Client: The target is an intracellular proteinase inhibitor BsuPI domain-containing protein from Halolamina.

Target sequence: MLETSLRSQRRDGALAFDLTVENRGDDPVELTFPDAQRLRVSLYPADADGEAAPIWRSDADRMFAQVLGSETIPAGESVTFSTAWKEPEPGEYHAVGEMTCQDRDVTAEETVLI

Starting nanobody, numbered sequentially: ELQLVESGGGLVQAGGSLTVSCAASGFTFHFYGLGWSRQAPGKERELVAYIKGGGSTKYEDTVKGRFTISRDNAKNTLYLQMNSLKPEDTAMYYCARRGPYNSNRFYWGQGTQVTVSG

Consultant: All structures here are modelled, and the effects on binding are estimates that no experiment has tested.

Client: Does the first trial, Y107D in the binder, carry any binding penalty?

Consultant: Yes, a penalty is predicted. Y107 in CDR3 rests against target D105, and the variant has no reliable bound pose. Aspartate probably both removes that packing and brings two negative charges together.

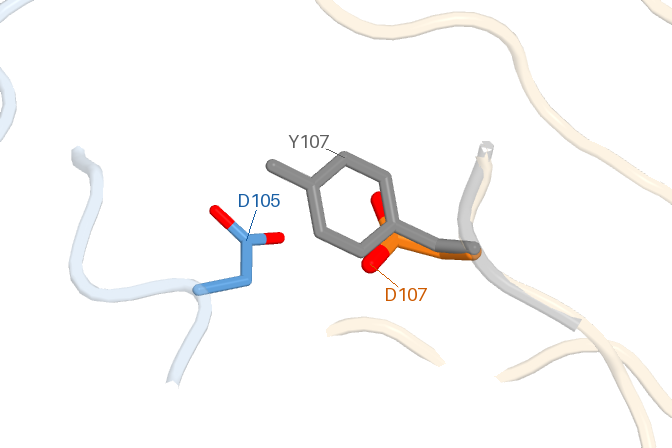
Y107D overlaid on the parent pose near target D105, with the old side chain gray, the new one orange and target residues blue. Each close-up shows one of several predicted models, with close polar atoms joined by dashes; only those that persist from model to model count as bonds in the text.

Client: Would Y32M with Y50T be preferred over the parent sequence?

Consultant: No, the parent is predicted to bind far better. Y32 in CDR1 packs against and hydrogen-bonds to target E109, while Y50 in CDR2 hydrogen-bonds to target E51. The variant cannot be placed with confidence. Both bonds may be lost, but neither edit can be blamed alone.

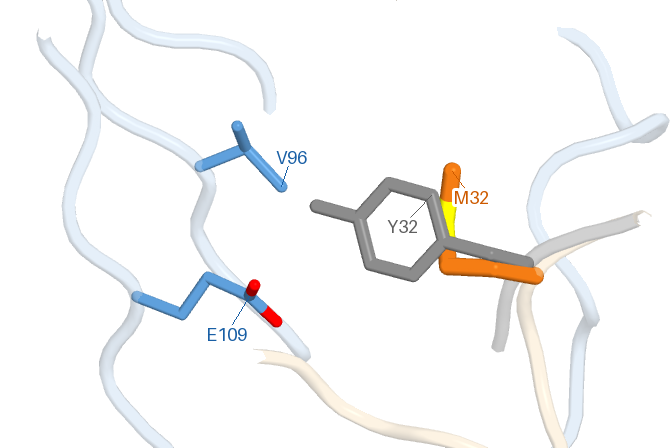
Y32M overlaid on the parent pose near target V96 and E109.

Client: In short, what is the expected effect of T28R?

Consultant: It is expected to diminish binding. T28 in CDR1 sits against target H94 and hydrogen-bonds to E109. With arginine the pose is uncertain, perhaps because the long side chain cannot reproduce threonine's close fit, despite its complementary charge.

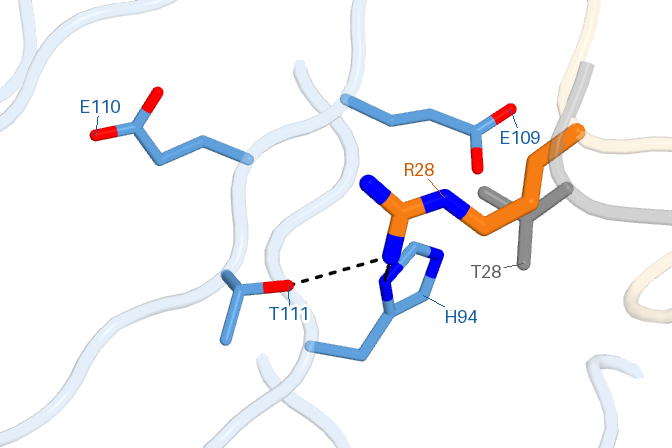
T28R with target H94, E109, E110 and T111.

Client: Compared with the parent sequence, does Y32I improve binding?

Consultant: No, predicted binding declines sharply, and no dependable pose emerges. Isoleucine lacks both the flat ring and the hydrogen-bond donor that tyrosine offers target E109, which may explain the loss.

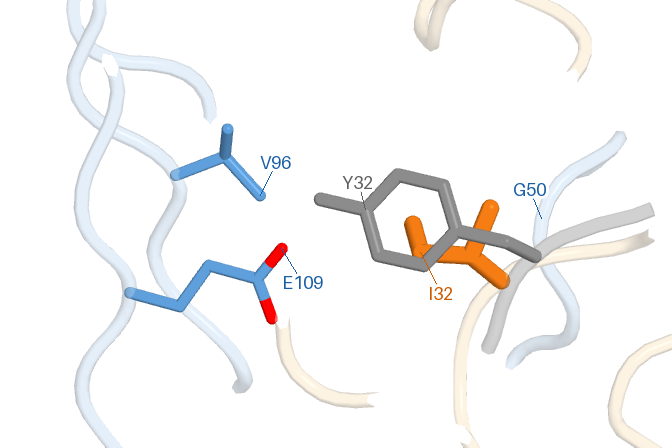
Y32I with target G50, V96 and E109.

Client: Should F31Y with Y50R be considered a gain-of-binding variant?

Consultant: No, a large loss is predicted. F31 in CDR1 nestles among target Y44, D49, G50, H94 and V96, and its backbone hydrogen-bonds to that of G50. The variant's placement is unresolved. The added hydroxyl may crowd this site, or arginine may fail to replace binder Y50's bond to target E51.

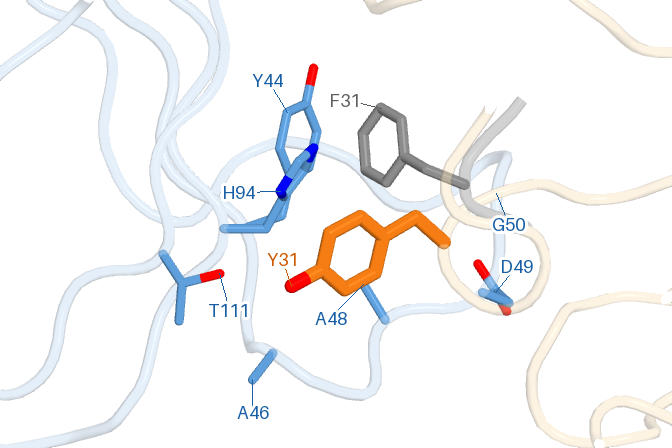
F31Y with nearby target residues including Y44, D49, G50 and H94.

Client: Predict the outcome of G53S on complex formation.

Consultant: Complex formation is predicted to be disfavoured. G53 in CDR2 only grazes target D49, and the serine variant has no trustworthy pose. So faint a contact explains little, though the loop may need glycine's small size or backbone freedom.

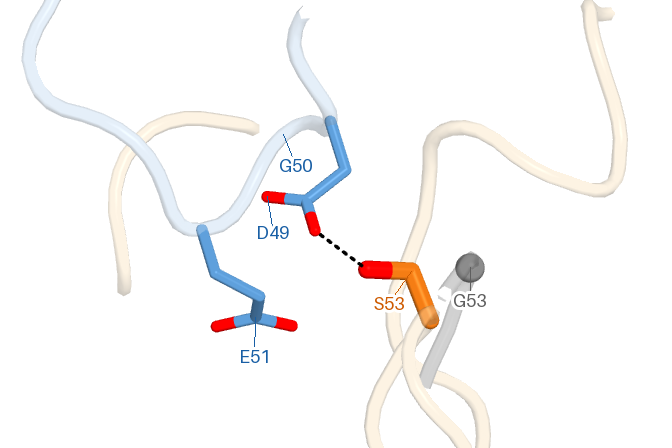
G53S with target D49, G50 and E51.

Client: Any binding penalty from P100L?

Consultant: None; it is a predicted bonus, and P100L joins the parent sequence. In CDR3, proline merely brushes target Y44 and G50, whereas leucine packs against V96 on a target strand. Binder Y50 also gains packing with target E51, although binder R105 loses its hydrogen bond to the target's Q102 backbone. Covering the hydrophobic valine plausibly drives the gain.

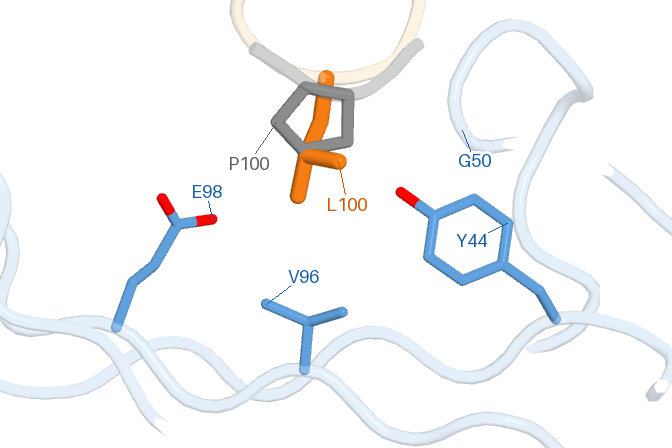
P100L with target Y44, G50, V96 and E98.

Client: Would F31V be preferred over this new parent sequence?

Consultant: No, the parent is expected to bind far better. The variant finds no convincing pose. Valine is still hydrophobic but is probably too short to fill the space that phenylalanine occupies between target Y44, H94 and V96.

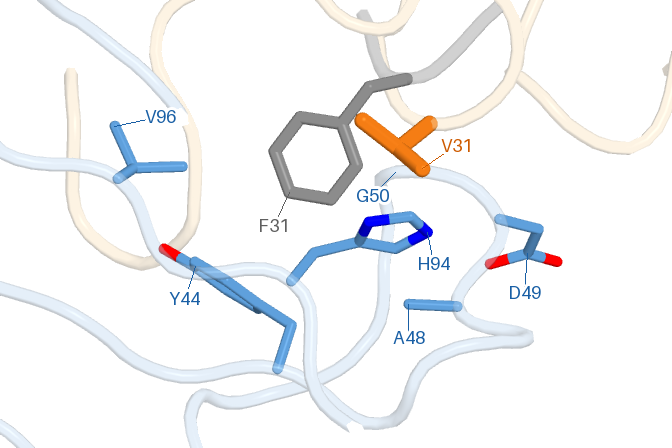
F31V with target Y44, A48, D49, G50, H94 and V96.

Client: What is the expected effect of Y32R with G33K?

Consultant: The pair is expected to diminish binding greatly. In the parent's CDR1, Y32 engages target E109 and G33 lies at the edge of target E51. Positive charges might seem suited to these glutamates, yet the variant has no reliable pose. Losing the ring, crowding position 33, or both could be responsible.

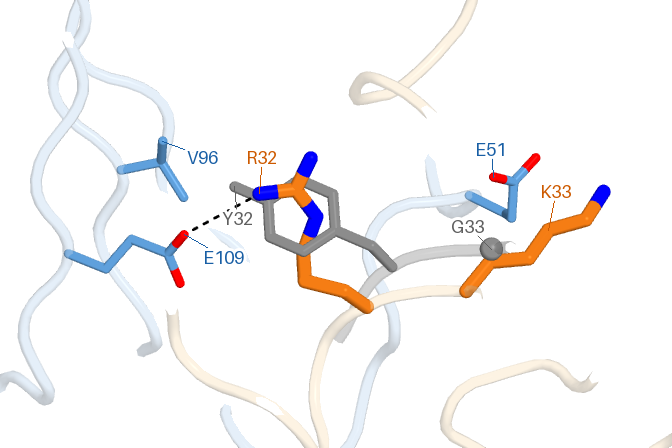
Y32R and G33K with target E51, V96 and E109.

Client: Does G53H bind better than the parent sequence?

Consultant: No, modelled binding declines. Histidine packs against target D49, which glycine hardly reaches, and binder L100 and Y101 gain packing with target G50 and E51, respectively. However, binder G54 loses its backbone hydrogen bond to target D49, and binder K52 stops packing against E51. Those losses seem to outweigh the gains.

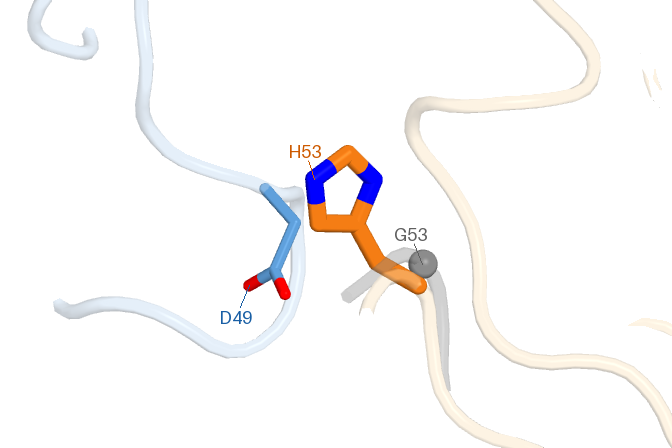
G53H with target D49.

Client: Is F31W with Y101V a gain-of-binding variant?

Consultant: No, it is predicted to lose binding heavily. Y101 in CDR3 lies along target loop residues A52, A53 and P54 and, like binder F31, shares a backbone hydrogen bond with target G50. The variant's pose is uncertain. Tryptophan may be too large or valine too small, but the trial cannot separate them.

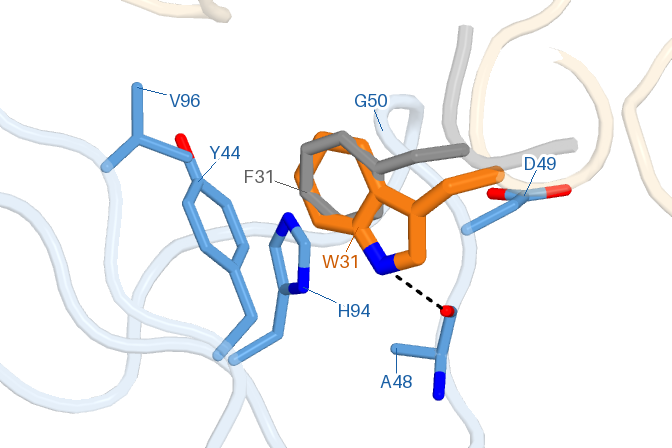
F31W with target Y44, A48, D49, G50, H94 and V96.

Client: How is R105W predicted to affect complex formation?

Consultant: It is predicted to disfavour it. R105 in CDR3 lightly touches target C101, D103 and R104, while tryptophan holds no consistent contact. The contacts say little here, though attraction to the acidic D103 may be lost.

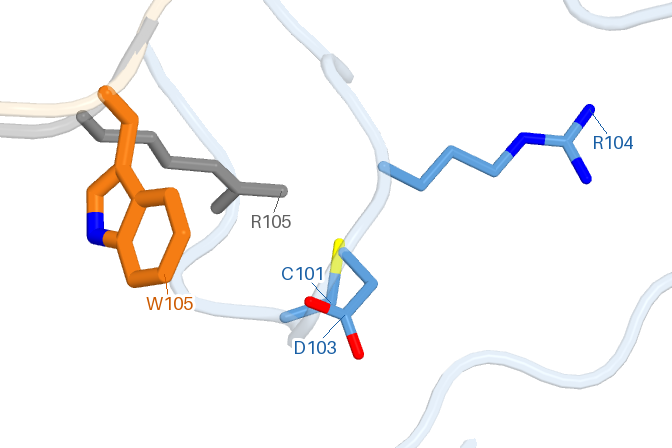
R105W with target C101, D103 and R104.

Client: Any binding penalty from G53N?

Consultant: Yes, a predicted penalty. Asparagine packs against target D49, and binder R98, L100 and Y101 add packing on the same target loop. As with histidine, though, binder G54's backbone bond to D49 disappears, suggesting that a side chain at position 53 disturbs the fit of CDR2.

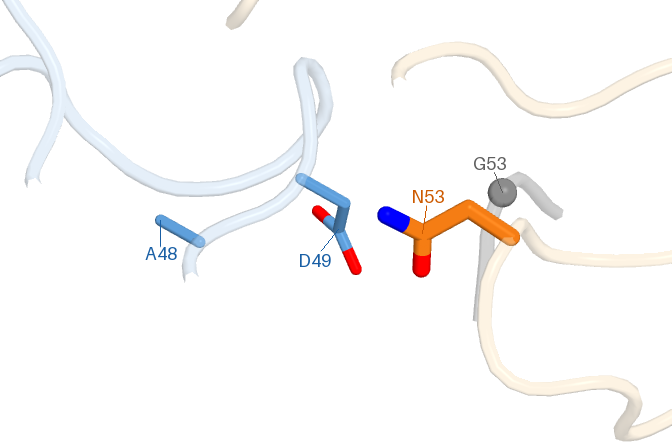
G53N with target A48 and D49.

Client: Would K52N be preferred for engaging the target?

Consultant: No; neither it nor the parent sequence is predicted to bind better, so lysine stays. K52 in CDR2 packs against target E51, whereas asparagine only skims D49 and E51. That lysine packing apparently contributes little.

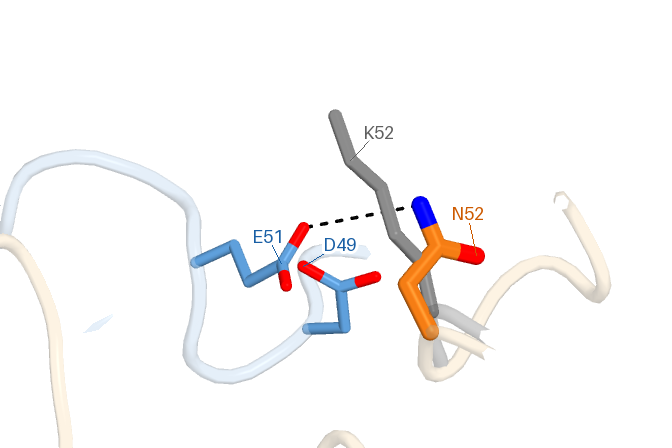
K52N with target D49 and E51.

Client: Briefly, what should I expect from Y32R with G53S?

Consultant: The pair is expected to diminish binding. Arginine scarcely reaches target E109, giving up tyrosine's packing and hydrogen bond. Serine packs against and hydrogen-bonds to target D49, but binder G54 loses its own bond there, and binder R98 loses its salt bridge to target E51. The new bond apparently cannot repay these losses, though each edit's share is unknown.

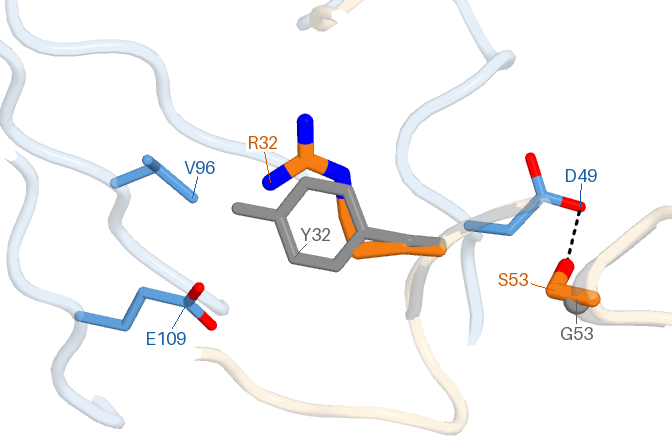
Y32R and G53S with target D49, V96 and E109.

Client: Compared with the parent sequence, does G33Y improve binding?

Consultant: No, computed binding declines. Unlike glycine, tyrosine packs against target D49 and E51. But binder Y50 loses its hydrogen bond and packing with E51, and binder K52 loses its packing there too. The ring seems to displace more useful contacts.

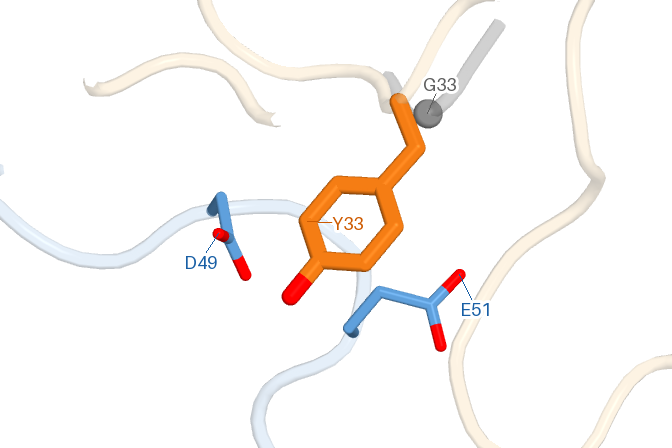
G33Y with target D49 and E51.

Client: Should Y32W be considered a gain-of-binding variant?

Consultant: Yes, a large gain is predicted, and Y32W joins P100L in the parent sequence. Tryptophan keeps the packing and hydrogen bond with target E109 and adds packing against V96. Its broader ring likely covers more hydrophobic surface while still offering a hydrogen-bond donor, a combination that methionine, isoleucine and arginine lack.

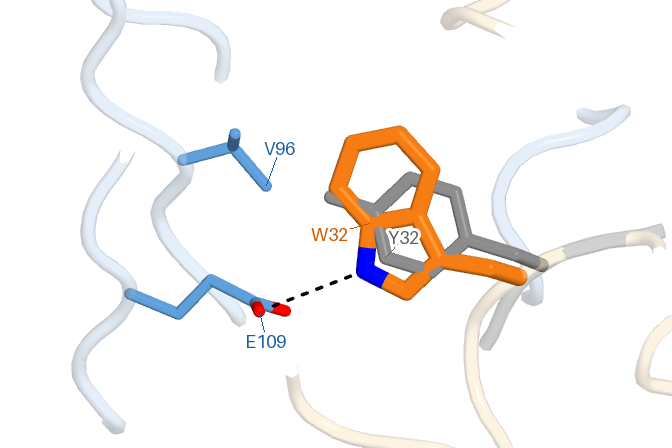
Y32W with target V96 and E109.

Client: Predict the outcome of K52R with R98K on complex formation.

Consultant: Complex formation is predicted to be favoured, and both edits are kept. Binder R52 retains packing with target E51 and adds packing and a salt bridge with D49. K98 in CDR3 preserves the salt bridge to target E51 and now packs against it, as does binder Y101, while binder L100 loses packing with target Y44. Pairing with both acids plausibly helps, but neither edit can take sole credit.

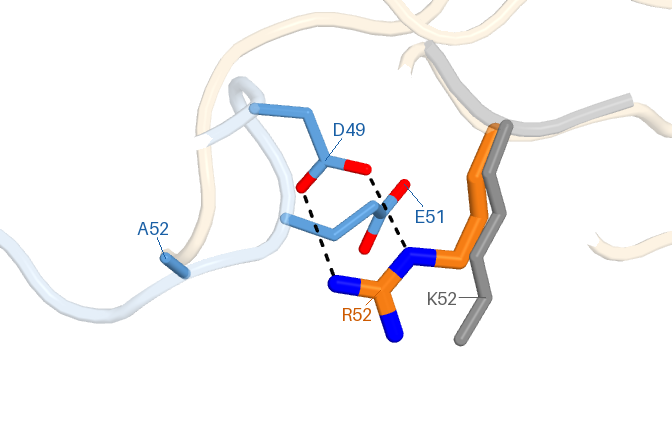
K52R with target D49, E51 and A52.

Client: Which design is best overall?

Consultant: The one carrying Y32W, K52R, R98K and P100L. It is predicted to bind far better than the starting nanobody, and its interface is modelled with confidence.

Final sequence: ELQLVESGGGLVQAGGSLTVSCAASGFTFHFWGLGWSRQAPGKERELVAYIRGGGSTKYEDTVKGRFTISRDNAKNTLYLQMNSLKPEDTAMYYCARKGLYNSNRFYWGQGTQVTVSG

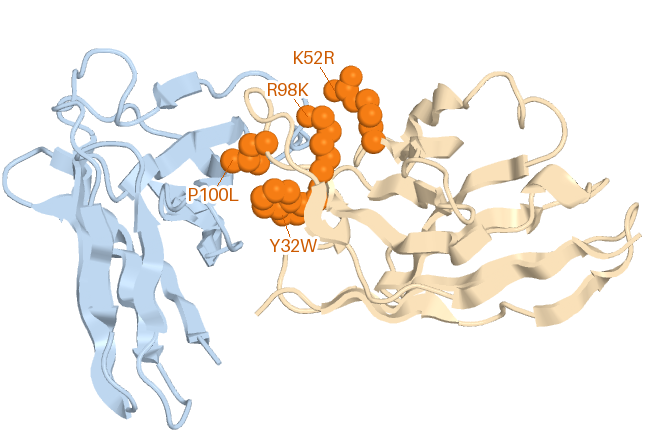
The final complex, with the target pale blue, the binder pale orange and side chains that differ from the start as orange spheres.

Client: What does this target want from a binder?

Consultant: Against the target's strands, the predictions favour well-fitted hydrophobic side chains. Binder F31, W32 and L100 all meet target V96, with F31 also reaching Y44 and H94. Binder W32 and the small, polar T28 supply hydrogen bonds to target E109.

At the target's acidic loop, they favour precisely placed charges and donors: binder R52 for target D49, and binder K98 and Y50 for target E51. Binder G53 and G54 offer backbone hydrogen bonds to D49, and binder Y101 lays its ring along the loop. At target D105, binder R97 provides a salt bridge and Y107 aromatic packing, while binder R105 hydrogen-bonds to the nearby target backbone.

In the binder, the predictions argue against shrinking F31, dropping the aromatic donor at 32, replacing glycine at 33 or 53, and placing arginine at 28, tryptophan at 105 or aspartate at 107. They favour new contacts that leave the hydrogen bonds to target D49, E51 and E109 intact.